Nanobody design against a TusA family sulfurtransferase

The target was a sulfurtransferase TusA family protein from Alphaproteobacteria.

Target sequence: MIENSDQQRALLAHQTLDISHESCPMTFVRTRLALDRLPIGQVLLVLLQGAEPIANVPRASASLGHEIVEMALGSDGITRLWIRKSAPR

Starting nanobody, numbered sequentially along the chain: QVQLVESGGGLVQPRGSLRLSCAASGFTLGLGLVSWYRQAPGKEREMVSTIIVRSGSTNYSDSVKGRFTISRDNAKNTVYLHMNSLKPEDTAVYYCNAIAGRWDPWGQGTQVTVSS

Predicted starting complex, target first:
Amino acid sequence: MIENSDQQRALLAHQTLDISHESCPMTFVRTRLALDRLPIGQVLLVLLQGAEPIANVPRASASLGHEIVEMALGSDGITRLWIRKSAPR
Amino acid sequence: QVQLVESGGGLVQPRGSLRLSCAASGFTLGLGLVSWYRQAPGKEREMVSTIIVRSGSTNYSDSVKGRFTISRDNAKNTVYLHMNSLKPEDTAVYYCNAIAGRWDPWGQGTQVTVSS
């Protein structure tokens, strides 16, 4: 059984945020709130849909200083974005 | 130094084609997301296309879907935007943006002009 502490790959996360039914700017507002709560070093998985959030949420998160660890389009049509919480710039 | 360099813009006739290049230096695109944006005079910058470089997954705005193709060449550390069936409405400065870890560099922009 795979648990968060047993897997350090980008495909595991300490928290998951599903904003696949949201539109900008709420997509990033919710992402930022989730990252603010996360301890430094932990990973947030964000579920995204739509061309604009897929481009803009990772860009905005990186501009705040967080690390974009991985992105992948799933067979369900949902794009998965793993963001590691980093110290503020 | 981390840098993106765009090239390939120019003047083209309607229904023509161009290929834009976005070459990275000082970092590797392979873990990142690369997006093309464009900005026409008097308009807001808009997303055109994006590619998740590792997997090759692509997305397009509705305005270019079916006409533009984004692709990668990992050996050259470069992403391309192939633009076909160009229209005067595609006239804009095209910018590439990469997100690689904590870096989010932008290129300087390359002008694409489609004559009317």
């Amino acid at each position: 059984m795979i648990e968060n502490s047993d897997q350090q790959r980008a495909l595991l996360a300490h928290q998951t945020l599903d904003i696949s039914h949201e539109s900008c700017p709420m997509t990033f507002v919710r992402t930022r709130l989730a990252l603010d709560r996360l301890p430094i070093g932990q990973v947030l998985l964000v579920l995204l849909q739509g061309a604009e959030p897929i481009a803009n949420v990772p860009r905005a998160s990186a501009s705040l200083g967080h690390e974009i660890v991985e992105m992948a389009l799933g067979s369900d049509g949902i794009t998965r974005l793993w963001i590691r919480k980093s110290a503020p710039r | 130094q981390v840098q993106l360099v765009e090239s390939g813009g120019g003047l083209v006739q309607p229904r023509g084609s161009l290929r834009l290049s976005c070459a990275a230096s000082g970092f590797t695109l392979g873990l990142g997301l690369v997006s093309w944006y464009r900005q026409a005079p008097g308009k807001e910058r808009e997303m055109v296309s994006t590619i998740i470089v590792r997997s090759g997954s692509t997305n397009y705005s509705d305005s270019v879907k079916g006409r533009f193709t984004i692709s990668r060449d990992n050996a050259k550390n470069t992403v391309y935007l192939h633009m076909n069936s160009l229209k005067p409405e595609d006239t804009a400065v095209y910018y590439c943006n990469a997100i690689a870890g904590r870096w989010d560099p932008w290129g300087q922009g390359t002008q694409v002009t489609v004559s009317s």

All structures and outcomes here are model predictions, so experiments might show different effects on binding.

The first mutant, Ser55→Asp in CDR2, ranked far better than the starting nanobody. The start had no reliable placement on the target, whereas the mutant docked with Asp55 hydrogen-bonded to the backbone of target Leu73. A carboxylate is a strong acceptor for a backbone NH, and this bond may have anchored the loop. The mutant became the baseline.

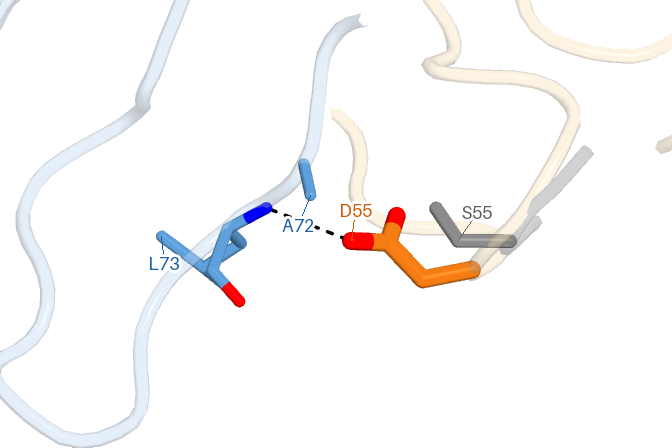
Ser55→Asp beside target Ala72 and Leu73, with the old side chain in gray, the new one in orange and target residues in blue. These views use one predicted model apiece and draw its polar contacts as dashes; the text counts only contacts that most of the models share.

Gly101→Tyr in CDR3 greatly reduced predicted binding. The glycine had formed a backbone-to-backbone hydrogen bond with Ile68 in a target strand. Tyrosine kept that bond and added packing against target Glu67, while binder Leu33 and Met47 gained contacts with target Pro58 and Ala55. These additions did not explain the loss. Possibly the loop needed a backbone shape that glycine adopts more easily than other residues.

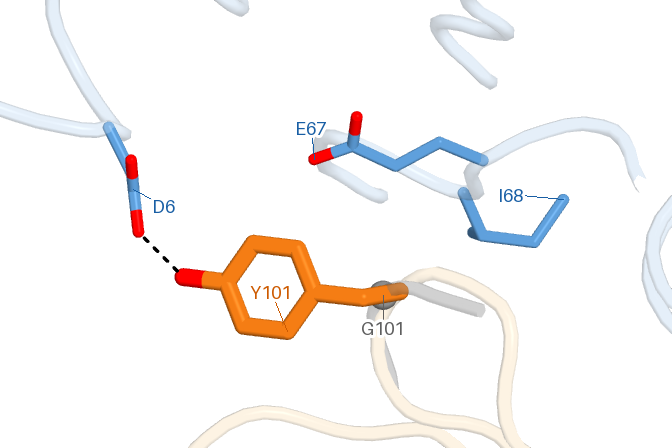
Gly101→Tyr with target Asp6, Glu67 and Ile68.

With Asp55→Arg, the modelled interaction became much weaker. The hydrogen bond to target Leu73 went, and so did any dependable docking. Arginine is long, positive and unable to accept a bond from a backbone NH, which fitted the idea that this site needed a good acceptor.

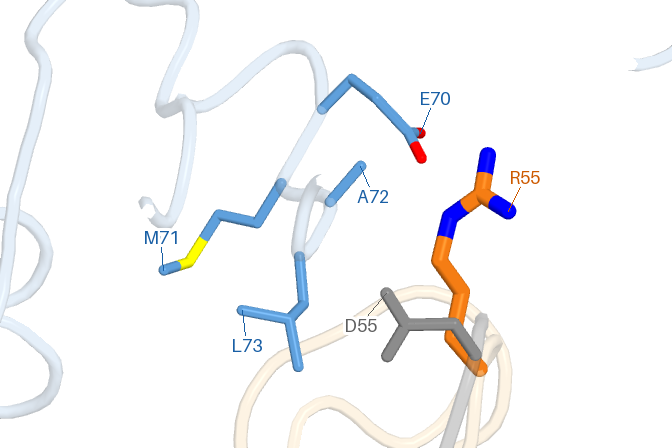
Asp55→Arg beside target Glu70, Met71, Ala72 and Leu73.

Ser57→Ala + Gly101→Met ranked far lower than the baseline. Alanine lay against target Leu73 as the CDR2 serine had, and methionine preserved the backbone bond to target Ile68, so the contacts offered no explanation. The result echoed the earlier replacement of Gly101, although the two changes could not be separated.

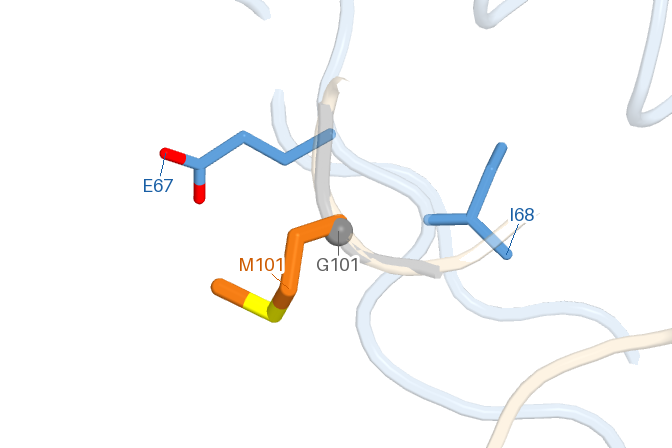
Gly101→Met with target Glu67 and Ile68.

Thr50→Asn in CDR2 ranked worse. Threonine had rested on Ala55 in a target helix, and asparagine traded that contact for a hydrogen bond to the backbone of target Ala51. The new bond may not have repaid the cost of putting a polar amide against a small nonpolar patch.

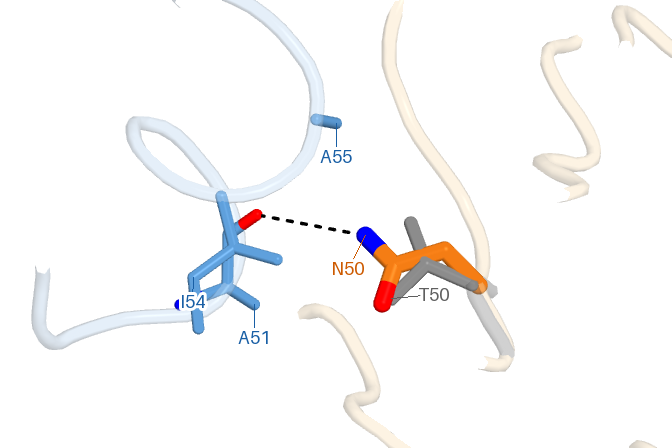
Thr50→Asn with target Ala51, Ile54 and Ala55.

Predicted binding was reduced by Ser57→Asp. The aspartate still touched target Leu73, but elsewhere the hydrogen bond between framework Tyr37 and target Asn56 disappeared. A side chain larger and more polar than serine may have sat poorly against the leucine and shifted the binder.

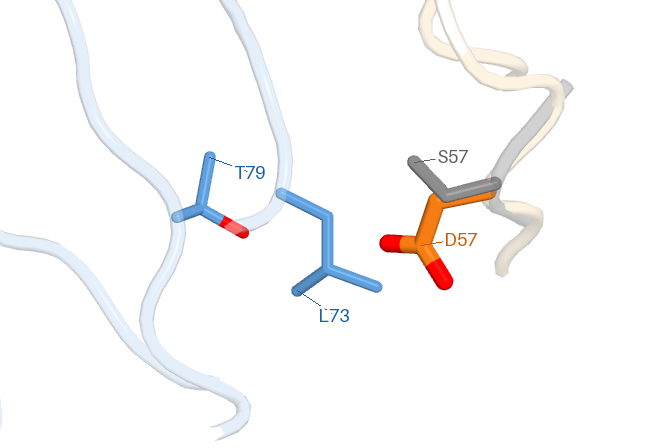
Ser57→Asp near target Leu73 and Thr79.

Asp104→Glu in CDR3 ranked better. The aspartate had only grazed Arg59, Ala62 and Ser63 on the target helix, while glutamate, one methylene longer, packed against Ala62 and Ser63. Three other binder residues also gained contacts: Leu33 with target Pro58, Met47 with target Ala55, and Asn97 with target Arg59. The extra reach probably helped seat the nanobody along the helix. Glu104 joined Asp55 in the baseline.

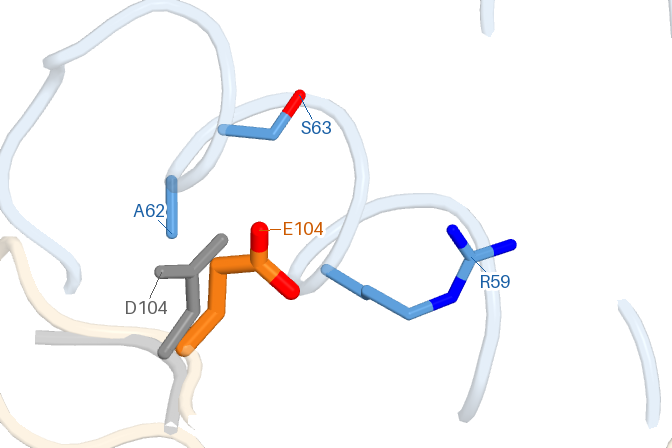
Asp104→Glu with target Arg59, Ala62 and Ser63.

Trp103→Ala left predicted binding essentially unchanged. This CDR3 tryptophan had just brushed target Ala62, and alanine made no lasting contact, so the large ring appeared to contribute little. The baseline kept Trp103.

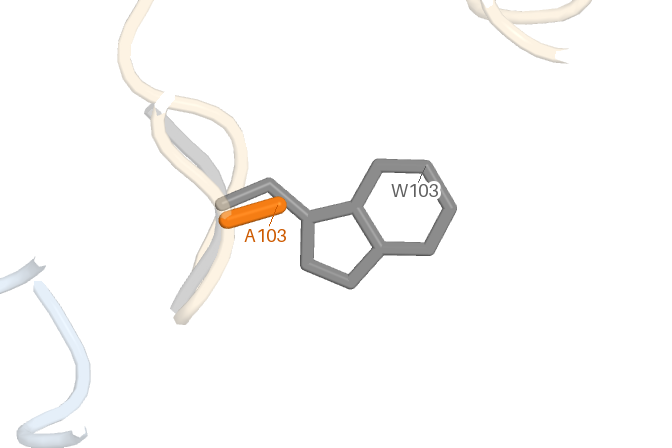
Trp103→Ala, with no target residue close enough to be drawn.

Arg102→Leu in CDR3 made the modelled interaction far weaker. Arginine had hydrogen-bonded to the backbone of target Gly65 and lain against target Glu67, and leucine retained only the Glu67 contact. A purely hydrophobic side chain was probably a poor match for exposed backbone and an acidic neighbor.

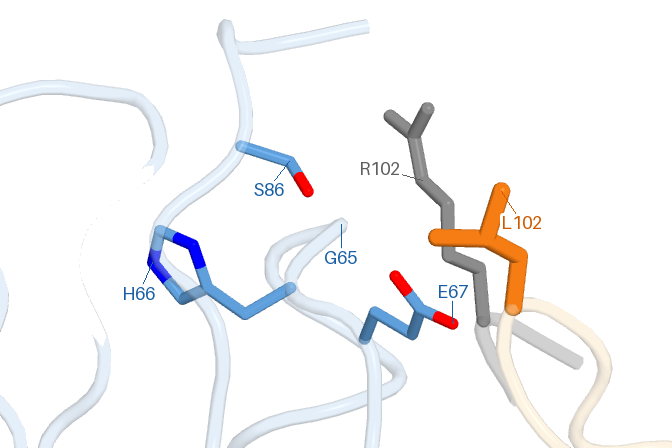
Arg102→Leu with target Gly65, His66, Glu67 and Ser86.

Asp55→Thr + Glu104→Leu ranked far worse, and the complex could no longer be modelled with confidence. The mutant gave up both the carboxylate bonded to target Leu73 and the glutamate resting on target Ala62 and Ser63. Either loss could have mattered, though serine and arginine at binder position 55 had already failed to support clear docking.

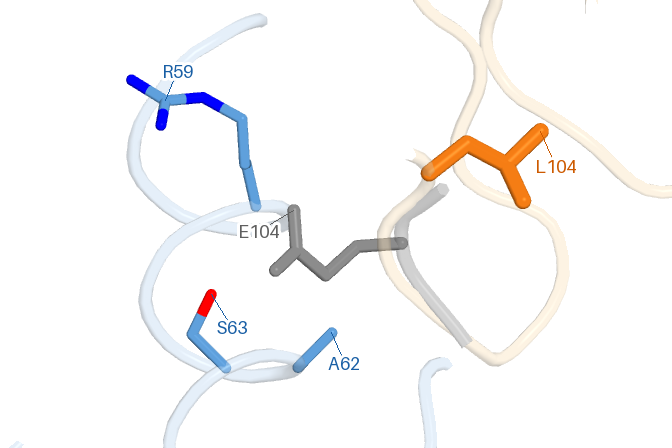
Glu104→Leu with target Arg59, Ala62 and Ser63.

Predicted binding fell sharply with Arg54→Glu + Ser57→Arg, and no convincing binding mode remained. In the baseline, Arg54 of CDR2 packed against target Glu70 and formed a salt bridge with it. Reversing that charge would be expected to turn attraction into repulsion, while arginine at binder position 57 could have crowded target Leu73. The share due to each change was unknown.

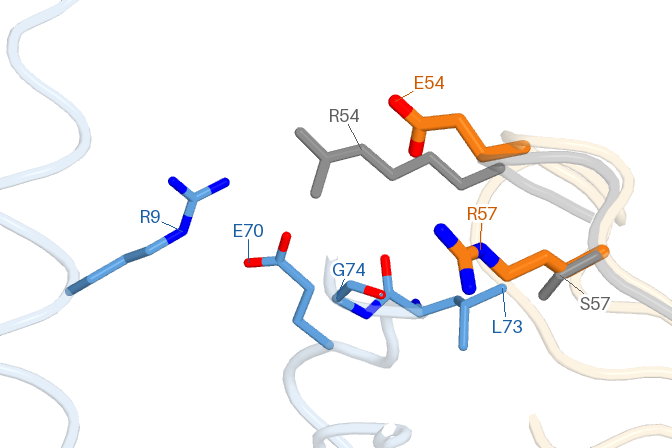
Arg54→Glu + Ser57→Arg laid onto the baseline's pose, with target Arg9, Glu70, Leu73 and Gly74.

Asn59→Ile in CDR2 ranked much lower. The asparagine had sat against target Ala51, and with isoleucine the nanobody's position became uncertain. That single contact did not account for so large an effect, although a side chain branched close to the backbone may have fitted the space badly.

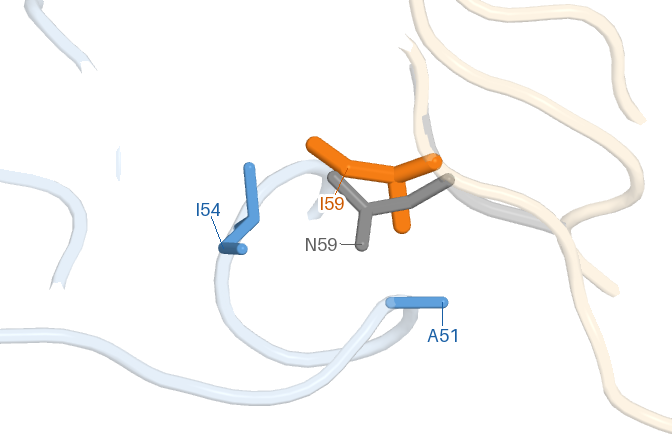
Asn59→Ile near target Ala51 and Ile54.

For Leu33→Ile + Gly101→Asp, the modelled interaction was much weaker and the docking unreliable. Leu33 of CDR1 had spanned Pro58 on the target helix and Met71 on the strand, and isoleucine, with its different branching, might not have reached both. The mutant also replaced the glycine paired with target Ile68 and put an acid near target Glu67, so neither change could be blamed alone.

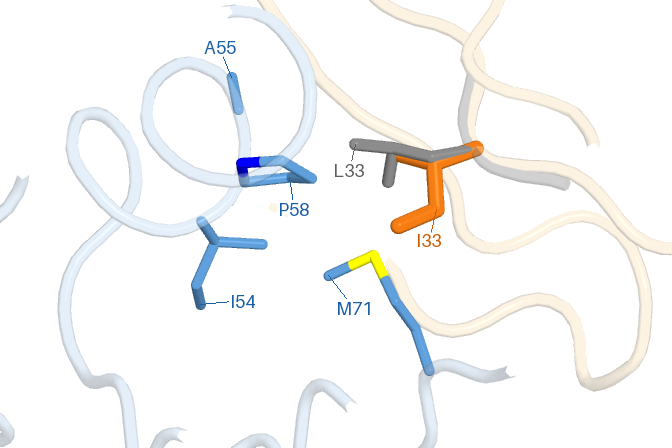
Leu33→Ile laid onto the baseline's pose, with target Ile54, Ala55, Pro58 and Met71.

Asn97→Glu in CDR3 ranked far worse. Glutamate kept the asparagine's packing on target Arg59 and added a salt bridge to it, but the surrounding interface rearranged. Binder Leu31 gained a contact with target Glu70 and a backbone bond with target Met71, and binder Leu33 moved from target Pro58 to Ile54. Meanwhile, framework Tyr37 lost its bond to target Asn56, and framework Met47 left target Ala55. The salt bridge seemed to come at the expense of the wider fit along the helix.

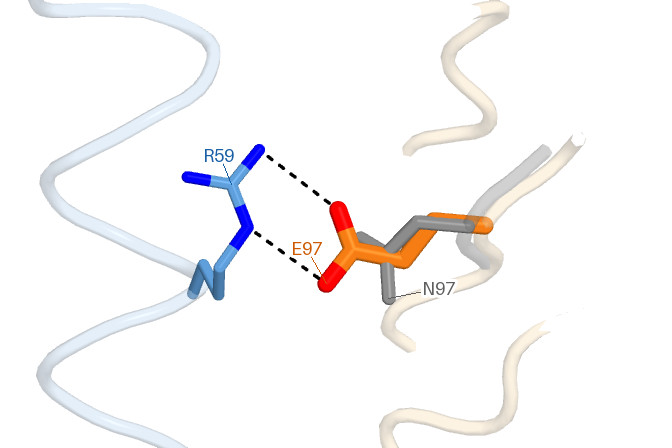
Asn97→Glu with target Arg59.

Thr50→Val + Ile99→Leu reduced predicted binding. Valine kept the contact with target Ala55 and added one with target Ile54. In CDR3, Ile99 had touched target Pro58, Arg59 and Ile68, whereas leucine reached only the first two. Losing that link between helix and strand was a plausible cause, but neither change was tested alone.

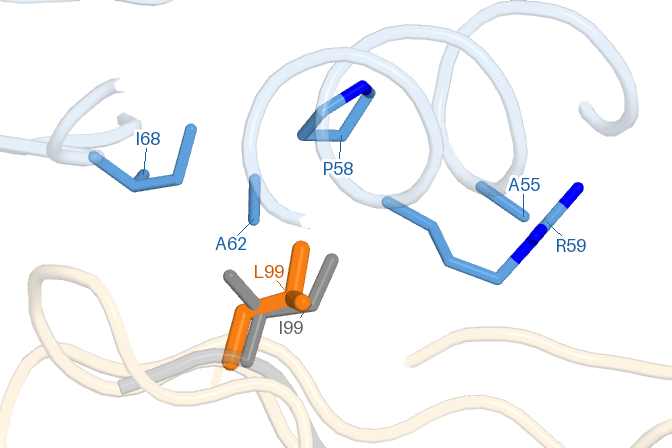
Ile99→Leu with target Ala55, Pro58, Arg59, Ala62 and Ile68.

Ser57→Asn ranked lower than the baseline. Asparagine touched target Leu73 just as serine did, so the contacts did not show why. Since both this neutral amide and the earlier aspartate fared worse, size or shape seemed a likelier problem than charge alone.

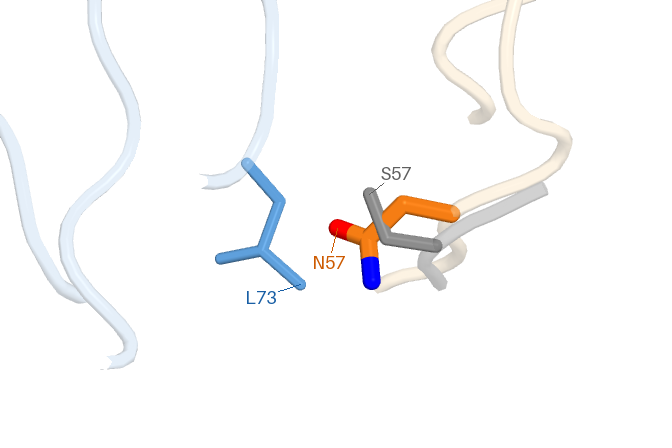
Ser57→Asn beside target Leu73.

Gly32→Ile + Trp103→Ser greatly improved predicted binding. The CDR1 glycine had made no stable contact, while isoleucine packed against Ile68, Glu70 and Met71 along the target strand. Ser103 only skimmed target Ala62 and Arg89. The new hydrophobic packing was the likelier source of the gain, especially as removing the tryptophan ring had been neutral before, but Ile32 was never tested by itself. Both changes were carried into the baseline.

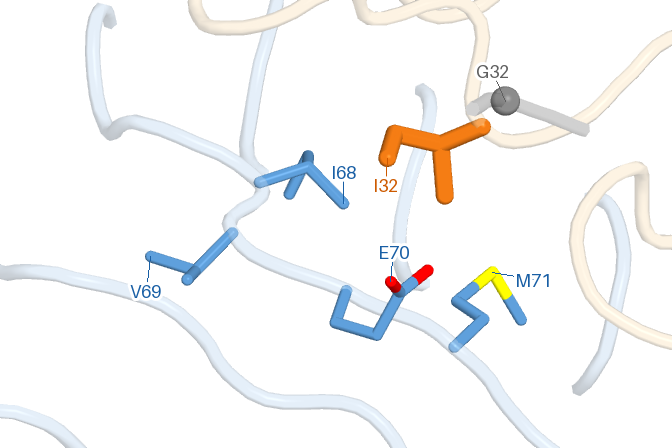
Gly32→Ile with target Ile68, Val69, Glu70 and Met71.

Arg102→Lys ranked about level with this baseline. Here the arginine hydrogen-bonded to the backbones of target Gly65 and Ala87 and packed on target His66 and Glu67. It also bonded through its own backbone to target Arg89, whose positive charge lay close to its own. Lysine kept only the Glu67 contact and the bond to Arg89. Relief of charge repulsion may have offset the lost contacts, or they may simply have been worth little. Arg102 was retained.

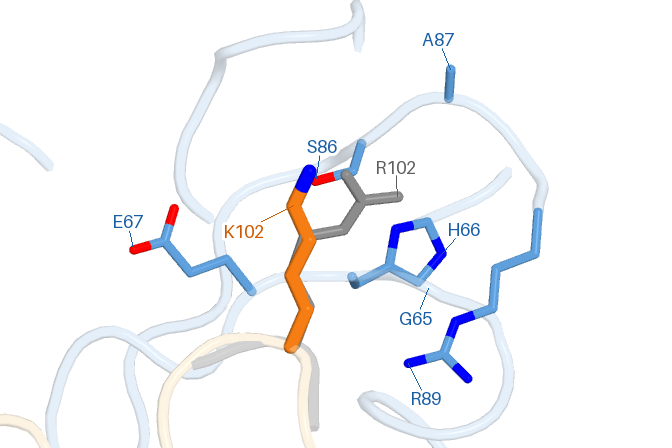
Arg102→Lys with target Gly65, His66, Glu67, Ser86, Ala87 and Arg89.

With Arg102→Asn, predicted binding was again about unchanged, and the baseline stood. Asparagine lacked the arginine's bonds to target Gly65 and Ala87, but it rested against Gly65 and kept the backbone bond to target Arg89. Neither those side-chain bonds nor a positive charge therefore appeared essential in this background. Polarity may have been what separated these residues from leucine, although leucine had been tried on an earlier baseline.

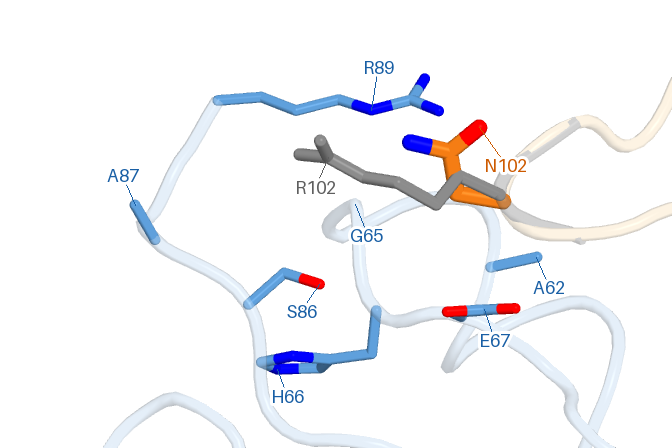
Arg102→Asn with target Ala62, Gly65, His66, Glu67, Ser86, Ala87 and Arg89.

The best design overall carried Gly32→Ile + Ser55→Asp + Trp103→Ser + Asp104→Glu. It ranked far better than the start, and its interface was predicted with confidence.

Final nanobody sequence: QVQLVESGGGLVQPRGSLRLSCAASGFTLGLILVSWYRQAPGKEREMVSTIIVRDGSTNYSDSVKGRFTISRDNAKNTVYLHMNSLKPEDTAVYYCNAIAGRSEPWGQGTQVTVSS

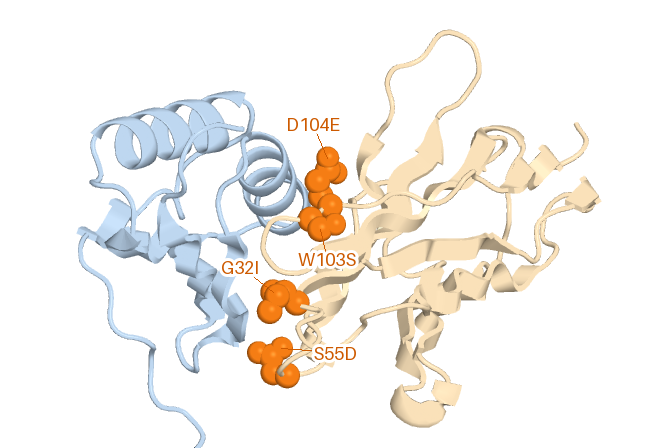
The final complex, with the target in pale blue, the binder in pale orange and the side chains that differ from the start as orange spheres.

The predictions favored a binder that covered both the target helix from Ala51 to Ser63 and the strand from Glu67 to Leu73. Along the strand, they favored a short carboxylate at binder position 55 for the Leu73 backbone, and glycine at 101 paired with Ile68. The best design also had a positive Arg54 opposite target Glu70, and hydrophobic Ile32, Leu33, Ile52 and Ile99 covering the surface around target Ile68 and Met71, although none of these was tested singly. Along the helix, the preferred binder residues were Glu104, long enough to reach target Ala62 and Ser63, a neutral Asn97 against target Arg59, Thr50 against target Ala55, and Asn59 against target Ala51. Framework Tyr37, Met47 and Trp106 completed that face.

Binder position 103 tolerated small residues, and 102 accepted polar ones of different lengths. The predictions argued against replacing Asp55 or Gly101, enlarging Ser57, or introducing asparagine at 50, isoleucine at 59, glutamate at 97 or leucine at 102. An added hydrogen bond or salt bridge was not favored when it displaced existing contacts with the helix.